Side-chain replacements in a nanobody against a Tessaracoccus DUF2218 protein

Target, a DUF2218 domain-containing protein from Tessaracoccus: MNLGDPNSLSSVASVTTERPGRYGKQLVSHMSRRWGGDWSADTESGWIQLGETGRAEITAETDTLVMQVFAPDAETITRLEGAVGRHLVRFGAKDELTVAWTRDDDIPGTQQRWDDPEPEHDREHRPGGPSVS

Starting nanobody binder: QVQLQESGGGLVQPGGSLRLSCAASGLTLSNVIISWYRQAPGKERELVATTLVDFGLAQYADSVKGRFTISRDNAKNTVSLQMNSLKPEDTAVYYCNLDKYVDLDSIEYWGQGTQVTVSS

This is the structural model for those sequences.
Amino acid sequence: MNLGDPNSLSSVASVTTERPGRYGKQLVSHMSRRWGGDWSADTESGWIQLGETGRAEITAETDTLVMQVFAPDAETITRLEGAVGRHLVRFGAKDELTVAWTRDDDIPGTQQRWDDPEPEHDREHRPGGPSVS
Amino acid sequence: QVQLQESGGGLVQPGGSLRLSCAASGLTLSNVIISWYRQAPGKERELVATTLVDFGLAQYADSVKGRFTISRDNAKNTVSLQMNSLKPEDTAVYYCNLDKYVDLDSIEYWGQGTQVTVSS
């Protein structure tokens, strides 16, 4: 359901997990570092500014992490689904999380899975401060 | 070894344009946040623009909005900052910053910076 903005599209994903608060806090904390956002432990909920026009609202409920994204058009909402969903399934790979989005405009939402192919990854790269050039 | 290298700085007249580039070596630009910061003499480093590279999402400081545009060149593994309508207040060393998030870890990289001088 839209939040009263007649030009806003939204998409919702409900993710079953035994650790919704942990994942919610982690997701909001990481994605909001440069953009804007906040996580409240009191309400177990938070928000993320996603680019100029996008927004996510993240809520931990009993055994469920609820994620909602808002954008002004279909291309942007699809990008937000991808950004939020891919980050979550990366954080939750050991729990084999999957994310399936449900749009408010009858267009099928996207899906992200813990086992989706990922680009190059090198966990052994640990630079110890400012880069040398 | 991961390295970031900025280029494209220089001296330009007010109203002019410059295009900065940040080239990454040793990693693919995936699951990264790329940001441009600037620091004028005697001032604190400030955030100018940031992007979630994989998703084409960008945000700008109010002081540069409408004048600066961040973009990605996938073929060259670079992110660029197009700076139009430059003002003396834009004079600074500009730094590229990259945050890579992998699982629960984050790894941060900084370039050496490139000087931009806007002067008559």
């Amino acid at each position: 359901m839209n939040l009263g903005d007649p030009n806003s599209l939204s998409s919702v994903a409900s993710v079953t997990t035994e650790r919704p608060g942990r994942y919610g806090k982690q997701l909001v904390s990481h994605m909001s570092r440069r953009w804007g956002g906040d996580w409240s432990a009191d309400t177990e909920s938070g928000w993320i500014q996603l680019g100029e026009t996008g927004r996510a609202e993240i809520t931990a409920e009993t055994d469920t992490l609820v994620m909602q994204v808002f954008a002004p058009d279909a291309e942007t909402i699809t990008r937000l689904e991808g950004a939020v969903g891919r980050h979550l399934v990366r954080f939750g790979a050991k729990d084999e999380l999957t994310v399936a989005w449900t749009r408010d405009d009858d267009i099928p939402g996207t899906q992200q899975r813990w086992d989706d192919p990922e680009p190059e990854h090198d966990r052994e790269h640990r630079p110890g401060g400012p880069s040398v050039s | 070894q991961v390295q970031l290298q900025e280029s494209g700085g220089g001296l330009v007249q007010p109203g002019g344009s410059l295009r900065l580039s940040c080239a990454a070596s040793g990693l693919t630009l995936s699951n990264v946040i790329i940001s441009w910061y600037r620091q004028a003499p005697g001032k604190e480093r400030e955030l100018v623009a940031t992007t979630l590279v994989d998703f084409g999402l960008a945000q700008y400081a109010d002081s540069v909005k409408g004048r600066f545009t961040i973009s990605r060149d996938n073929a060259k593994n670079t992110v660029s900052l197009q700076m139009n309508s430059l003002k003396p207040e834009d004079t600074a060393v500009y730094y590229c910053n990259l945050d890579k998030y992998v699982d629960l870890d984050s790894i941060e990289y900084w370039g050496q910076g490139t000087q931009v001088t806007v002067s008559s």

The site combines helices rich in arginine (target R33, R79, R86, R90) with loops carrying target R34, W35 and E52. The binder's CDR2 lies against target W35, L80, G82 and A83, while its CDR3 carboxylates pair with target R33 and R34. Residues are numbered sequentially along each chain, not by an antibody scheme.

All structures and effects on binding are computational judgments, not measurements. Each mutant is made from, and compared with, the best design so far, called the parent sequence.

1. L27->R and F55->P come together. Binder L27 has no stable contact, while F55 rests on target G82, A83 and R86. Status of the pair: predicted affinity falls below the parent sequence. The mutant cannot be placed reliably. Proline may remove useful surface and strain CDR2, but the two replacements cannot be judged separately.

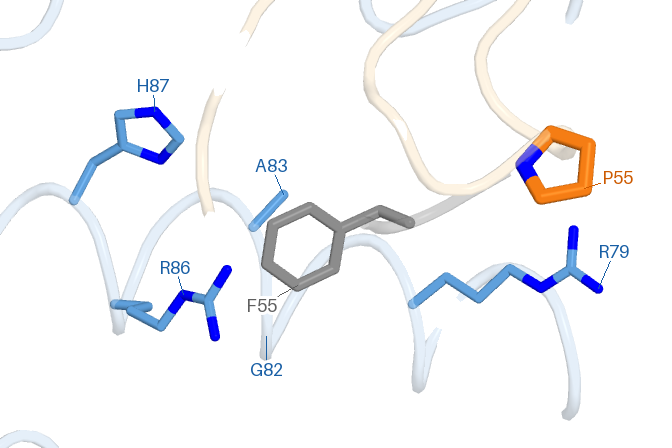
F55->P overlaid on the parent pose near target G82, A83 and R86, with the old side chain gray, the new one orange and target residues blue. Here and below, any dashes link polar atoms that lie close in one sampled model; some don't hold up in repeat predictions, and the text doesn't count them.

2. S35->N is paired with Y109->R. Binder S35 grazes target R34, and Y109 makes no lasting contact. With these on the binder, predicted binding is down. No dependable pose emerges, and such sparse original contacts do not explain the loss.

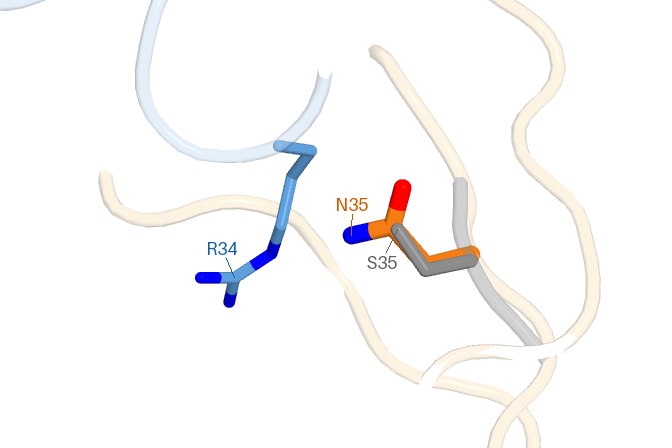
S35->N overlaid on the parent pose beside target R34.

3. L52->I and G56->P both alter CDR2. Binder L52 leans on target W35, and the G56 backbone hydrogen-bonds to target R79. The double replacement compromises modelled affinity, leaving the pose uncertain. Proline may forbid a backbone shape that glycine allows, though this mutant isolates neither change.

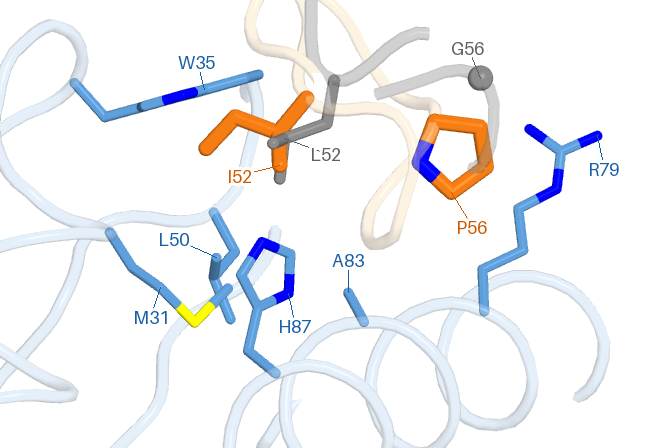
L52->I and G56->P overlaid on the parent pose near target W35, R79 and A83.

4. L57->S accompanies D103->N. Binder L57 sits against target W35 and L80, while D103 brushes target R90 and F91. Status of this mutant: computed affinity is diminished. Its placement is unresolved. Losing either hydrophobic bulk or a negative charge near arginine could be responsible.

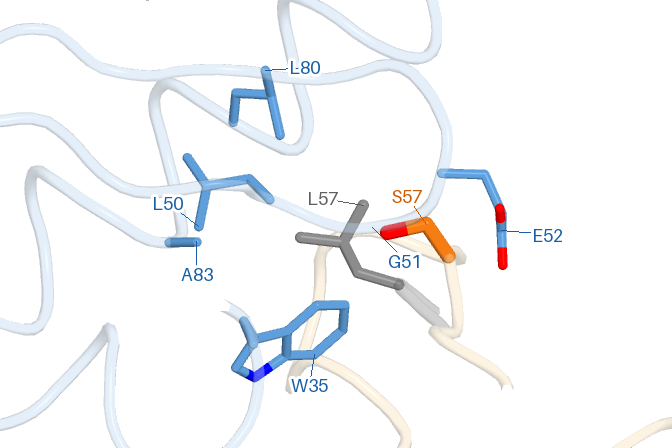
L57->S overlaid on the parent pose near target W35, L50 and L80.

5. N31->R changes a CDR1 residue that hydrogen-bonds to target R86 and rests on target R90. With arginine here, predicted binding is down, and the complex has no trustworthy arrangement. A long, positive side chain probably fits poorly beside these arginines.

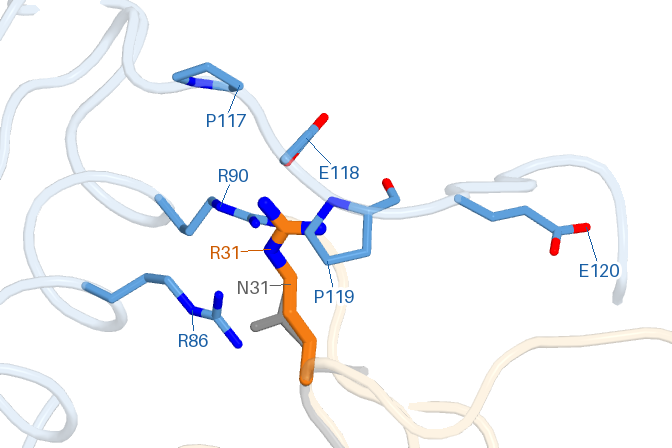
N31->R overlaid on the parent pose near target R86, R90 and E118.

6. F55->R removes the ring covering target G82, A83 and R86. The replacement roughly spares predicted affinity. However, the binder adopts a different pose in which R55 has no consistent partner, so this says little about arginine's fit in the original site. The parent sequence stays.

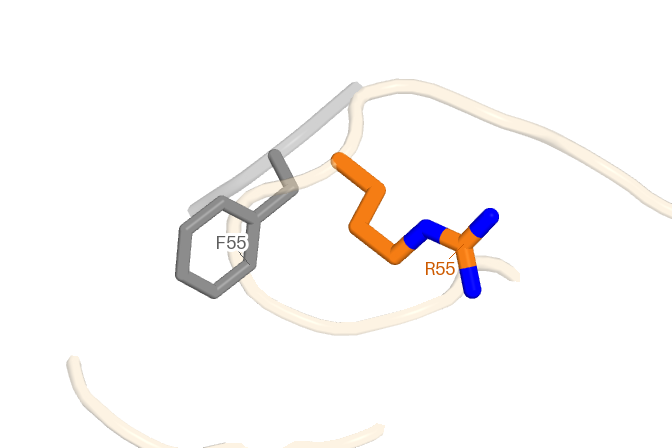
F55->R with the parent binder overlaid on the new pose, no target residue being close enough to draw.

7. L104->G and E108->D both alter CDR3. Binder L104 touches target Q26, and E108 forms a salt bridge with target R34. Status of the pair: predicted affinity is improved, and this becomes the parent sequence. In a shifted pose, D108 pairs with target R33 and G104 has no stable contact. A more flexible loop or a shorter carboxylate may let CDR3 settle better, but neither is tested alone.

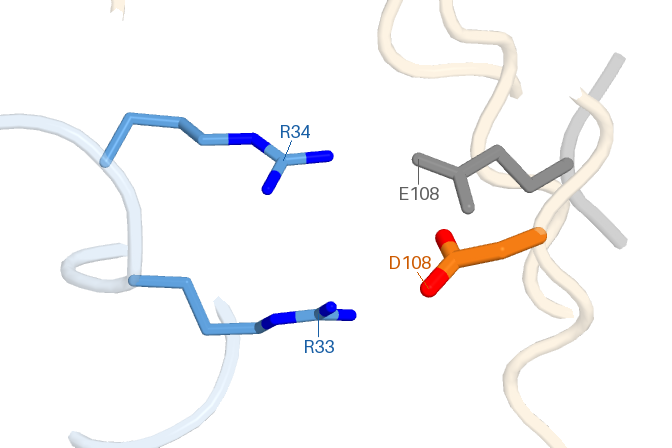
E108->D beside target R33 and R34.

8. N31->R is combined with F55->H. Binder N31 now only skims target R86, R90 and E118, while F55 still covers target G82, A83 and R86. With both on the binder, modelled binding is sharply down, with no credible pose. Charge repulsion at position 31 would fit mutant 5, and the more polar ring may add to the cost.

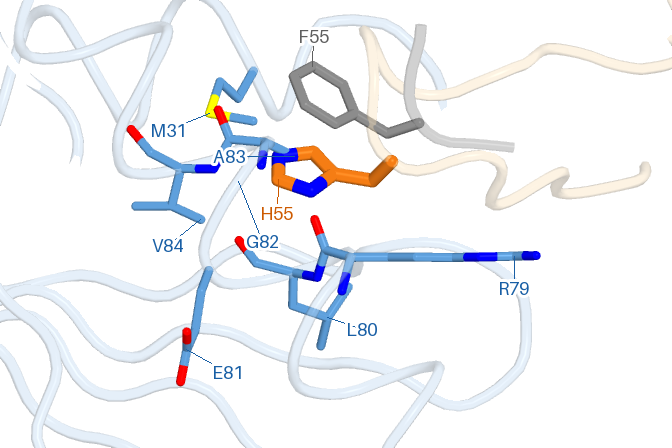
F55->H overlaid on the parent pose near target R79, G82 and A83.

9. G26->S changes a CDR1 residue in glancing contact with target H125. The replacement leaves expected affinity about level and is not kept. Binder S26 finds no lasting partner. As the pose shifts, binder S30 hydrogen-bonds to target E118 and N31 meets target R90, but binder A58 loses its backbone hydrogen bond with target E52. These changes may offset one another.

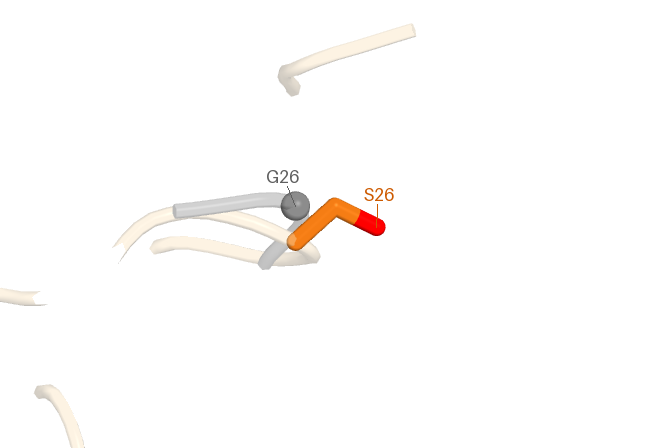
G26->S with the parent binder overlaid on the new pose, with no target residue near enough to show.

10. L52->I is made alone, where the leucine now only grazes target M31, L50, A83 and H87. Status of L52->I: predicted affinity is greatly improved, giving a new parent sequence. Binder I52 nestles against target W35 and A83. The pose shifts, bringing binder N31 onto target R90 and adding hydrogen bonds from binder S30 to target E118 and from D99 to target H30; the bond from S106 to target R33 is lost. Branching nearer the backbone probably fits this hydrophobic patch better. That points to proline as the liability in mutant 3, although the parent sequence differed there.

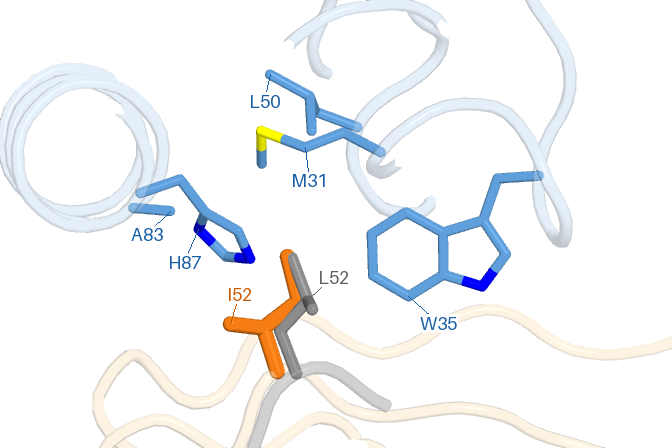
L52->I among target M31, W35, L50, A83 and H87.

11. S35->A joins F55->N. Binder S35 now hydrogen-bonds to target R34, and F55 lies over target G82, A83 and R86. With these on the binder, computed binding is far down. Neither new residue holds a contact. The shifted pose restores the bond from binder S106 to target R33, but binder N31, L57 and Y60 lose contacts with target R86, R79 and E52, respectively. The missing hydroxyl, the missing ring or both may be the cause.

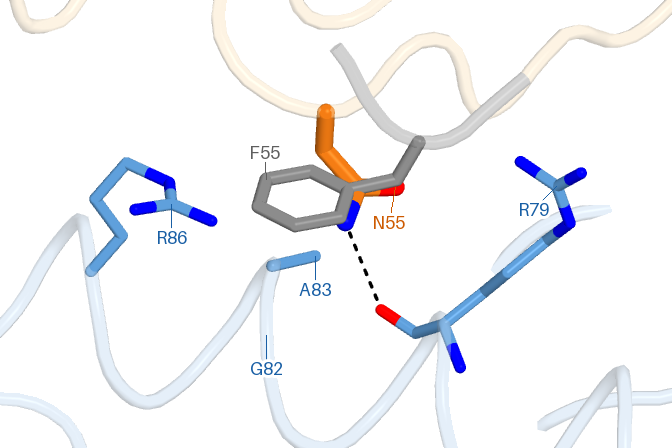
F55->N near target R79, G82, A83 and R86.

12. L57->I reshapes a side chain lying against target W35, R79 and L80. The replacement essentially spares predicted affinity and is not carried forward. Binder I57 keeps target R79 and L80 and trades W35 for L50, while binder G56 and Y101 lose contacts with target R79 and H30, respectively. Either hydrophobic shape seems acceptable here.

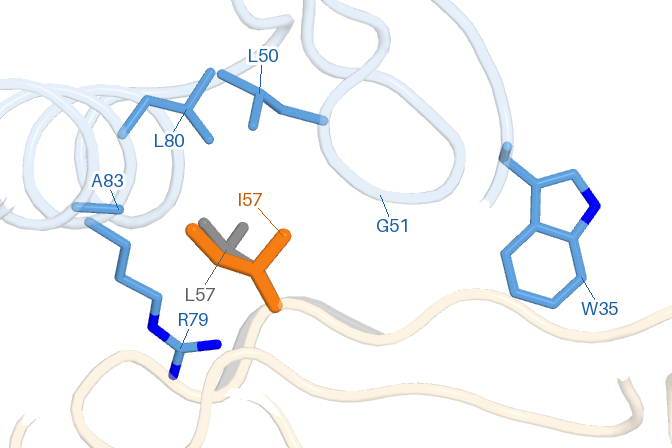
L57->I among target W35, L50, R79 and L80.

13. N31->R is paired with I52->V. Binder N31 hydrogen-bonds to target R86 and lies against both it and R90; I52 contacts target W35 and A83. Status of the pair: modelled affinity is greatly diminished. No reliable pose is found. Valine may underfill the patch, but the arginine, already unfavorable alone, prevents a verdict on it.

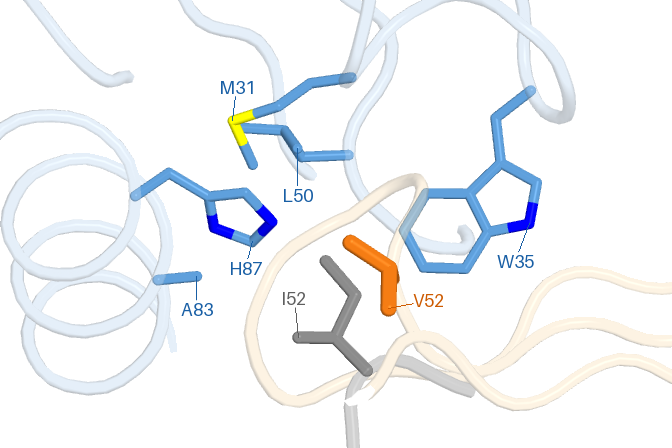
I52->V overlaid on the parent pose near target M31, W35 and A83.

14. F55->Y adds a hydroxyl to the ring on target G82, A83 and R86. With tyrosine on the binder, predicted binding is down. Y55 keeps target G82 and A83 and hydrogen-bonds to the G82 backbone, but leaves R86. The pose shifts: binder N31 switches its hydrogen bond from target R86 to H87, and binder G56 and D99 lose theirs to target R79 and H30. Accommodating the hydroxyl apparently costs more than its new bond returns.

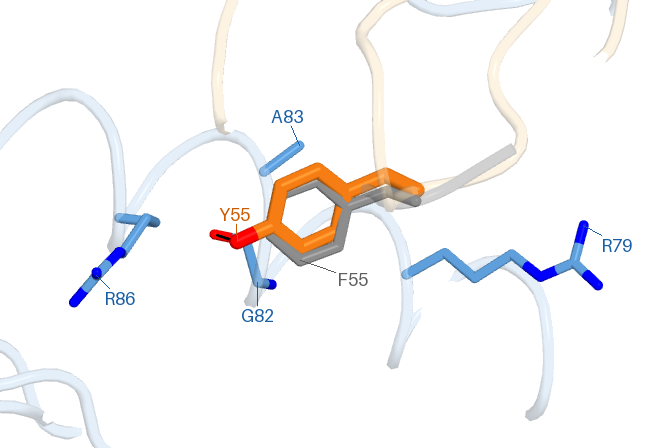
F55->Y near target R79, G82, A83 and R86.

15. L57->D comes with Y101->N. Binder L57 contacts target W35, R79 and L80, and Y101 spans target H30, R86, H87, R90 and F91. The double replacement compromises expected affinity. In a different pose, D57 forms salt bridges with target R79 and R126, while N101 hydrogen-bonds to target Q26 and touches H30 and F91. These polar contacts probably cannot repay the lost burial, though each replacement's share is unknown.

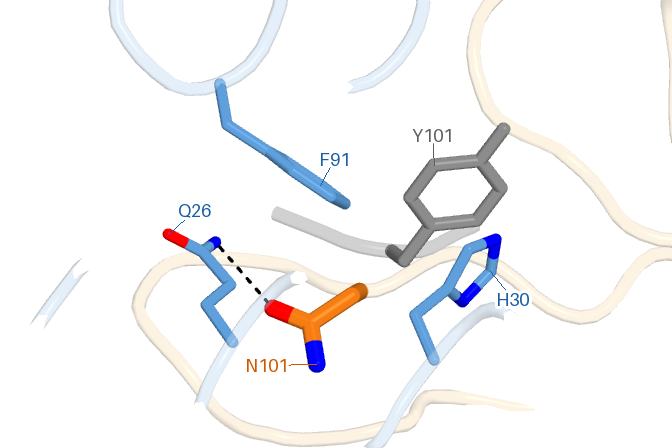
Y101->N with the parent binder overlaid on the new pose, near target Q26, H30 and F91.

16. N31->D puts a negative charge on the residue that hydrogen-bonds to target R86 and rests against R90. Status of N31->D: predicted affinity is sharply diminished. D31 forms salt bridges with both arginines but also sits near the negative target E118. Binder Y101 gains target Q26 and loses H87, while binder D99 and G104 lose hydrogen bonds to target H30 and Q26. Since arginine also fares poorly, this spot of mixed charge seems to prefer a neutral side chain.

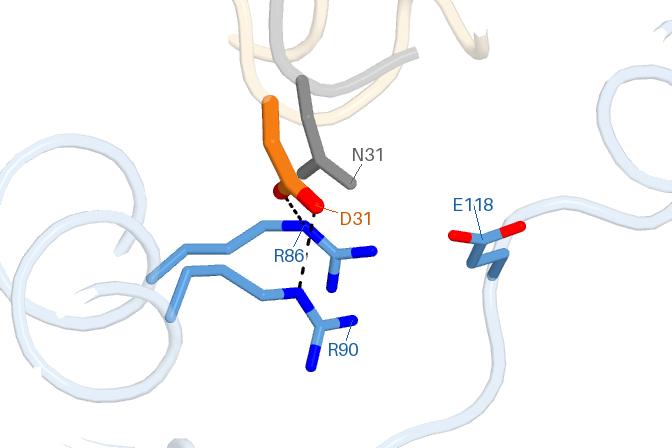
N31->D beside target R86, R90 and E118.

The best design overall is mutant 10, carrying L52->I, L104->G and E108->D. Its interface is modelled with confidence, and its predicted binding is far better than the starting nanobody's.

Final binder: QVQLQESGGGLVQPGGSLRLSCAASGLTLSNVIISWYRQAPGKERELVATTIVDFGLAQYADSVKGRFTISRDNAKNTVSLQMNSLKPEDTAVYYCNLDKYVDGDSIDYWGQGTQVTVSS

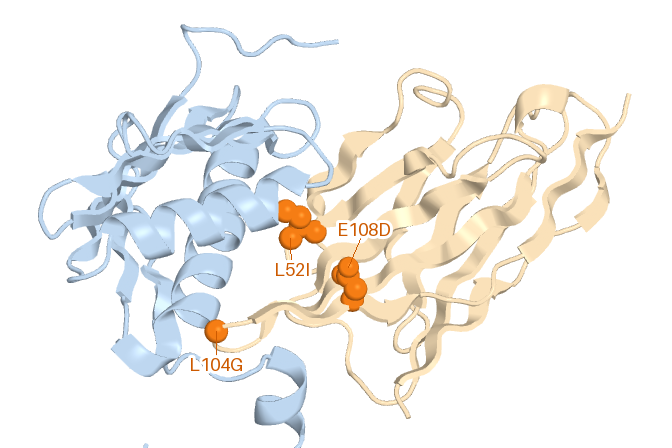
The whole final complex, with the target pale blue, the binder pale orange and side chains that differ from the start as orange spheres.

The predictions favor a hydrophobic CDR2: isoleucine at binder position 52 against target W35 and A83, phenylalanine at 55 over target G82, A83 and R86, and leucine or isoleucine at 57 by target R79 and L80. They also favor neutral asparagine at binder position 31, beside target R86 and R90, and G104 together with D108 in CDR3.

In the final model, binder S35, N97, D99 and D108 surround target R34 with hydrogen bonds and salt bridges. Binder D103 pairs with target R90, Y101 spreads its ring from target H30 to F91, and framework Y60 and K65 hold target E52. These roles rest on modelled contacts, as none is tested alone.

The predictions argue against arginine or aspartate at binder position 31 and tyrosine at 55. Less certainly, since those replacements come in pairs, they disfavor proline in CDR2 and small polar residues at 55, 57 or 101. On this target, a new hydrogen bond or salt bridge does not by itself improve predicted binding, so check what the rest of the interface gives up for it.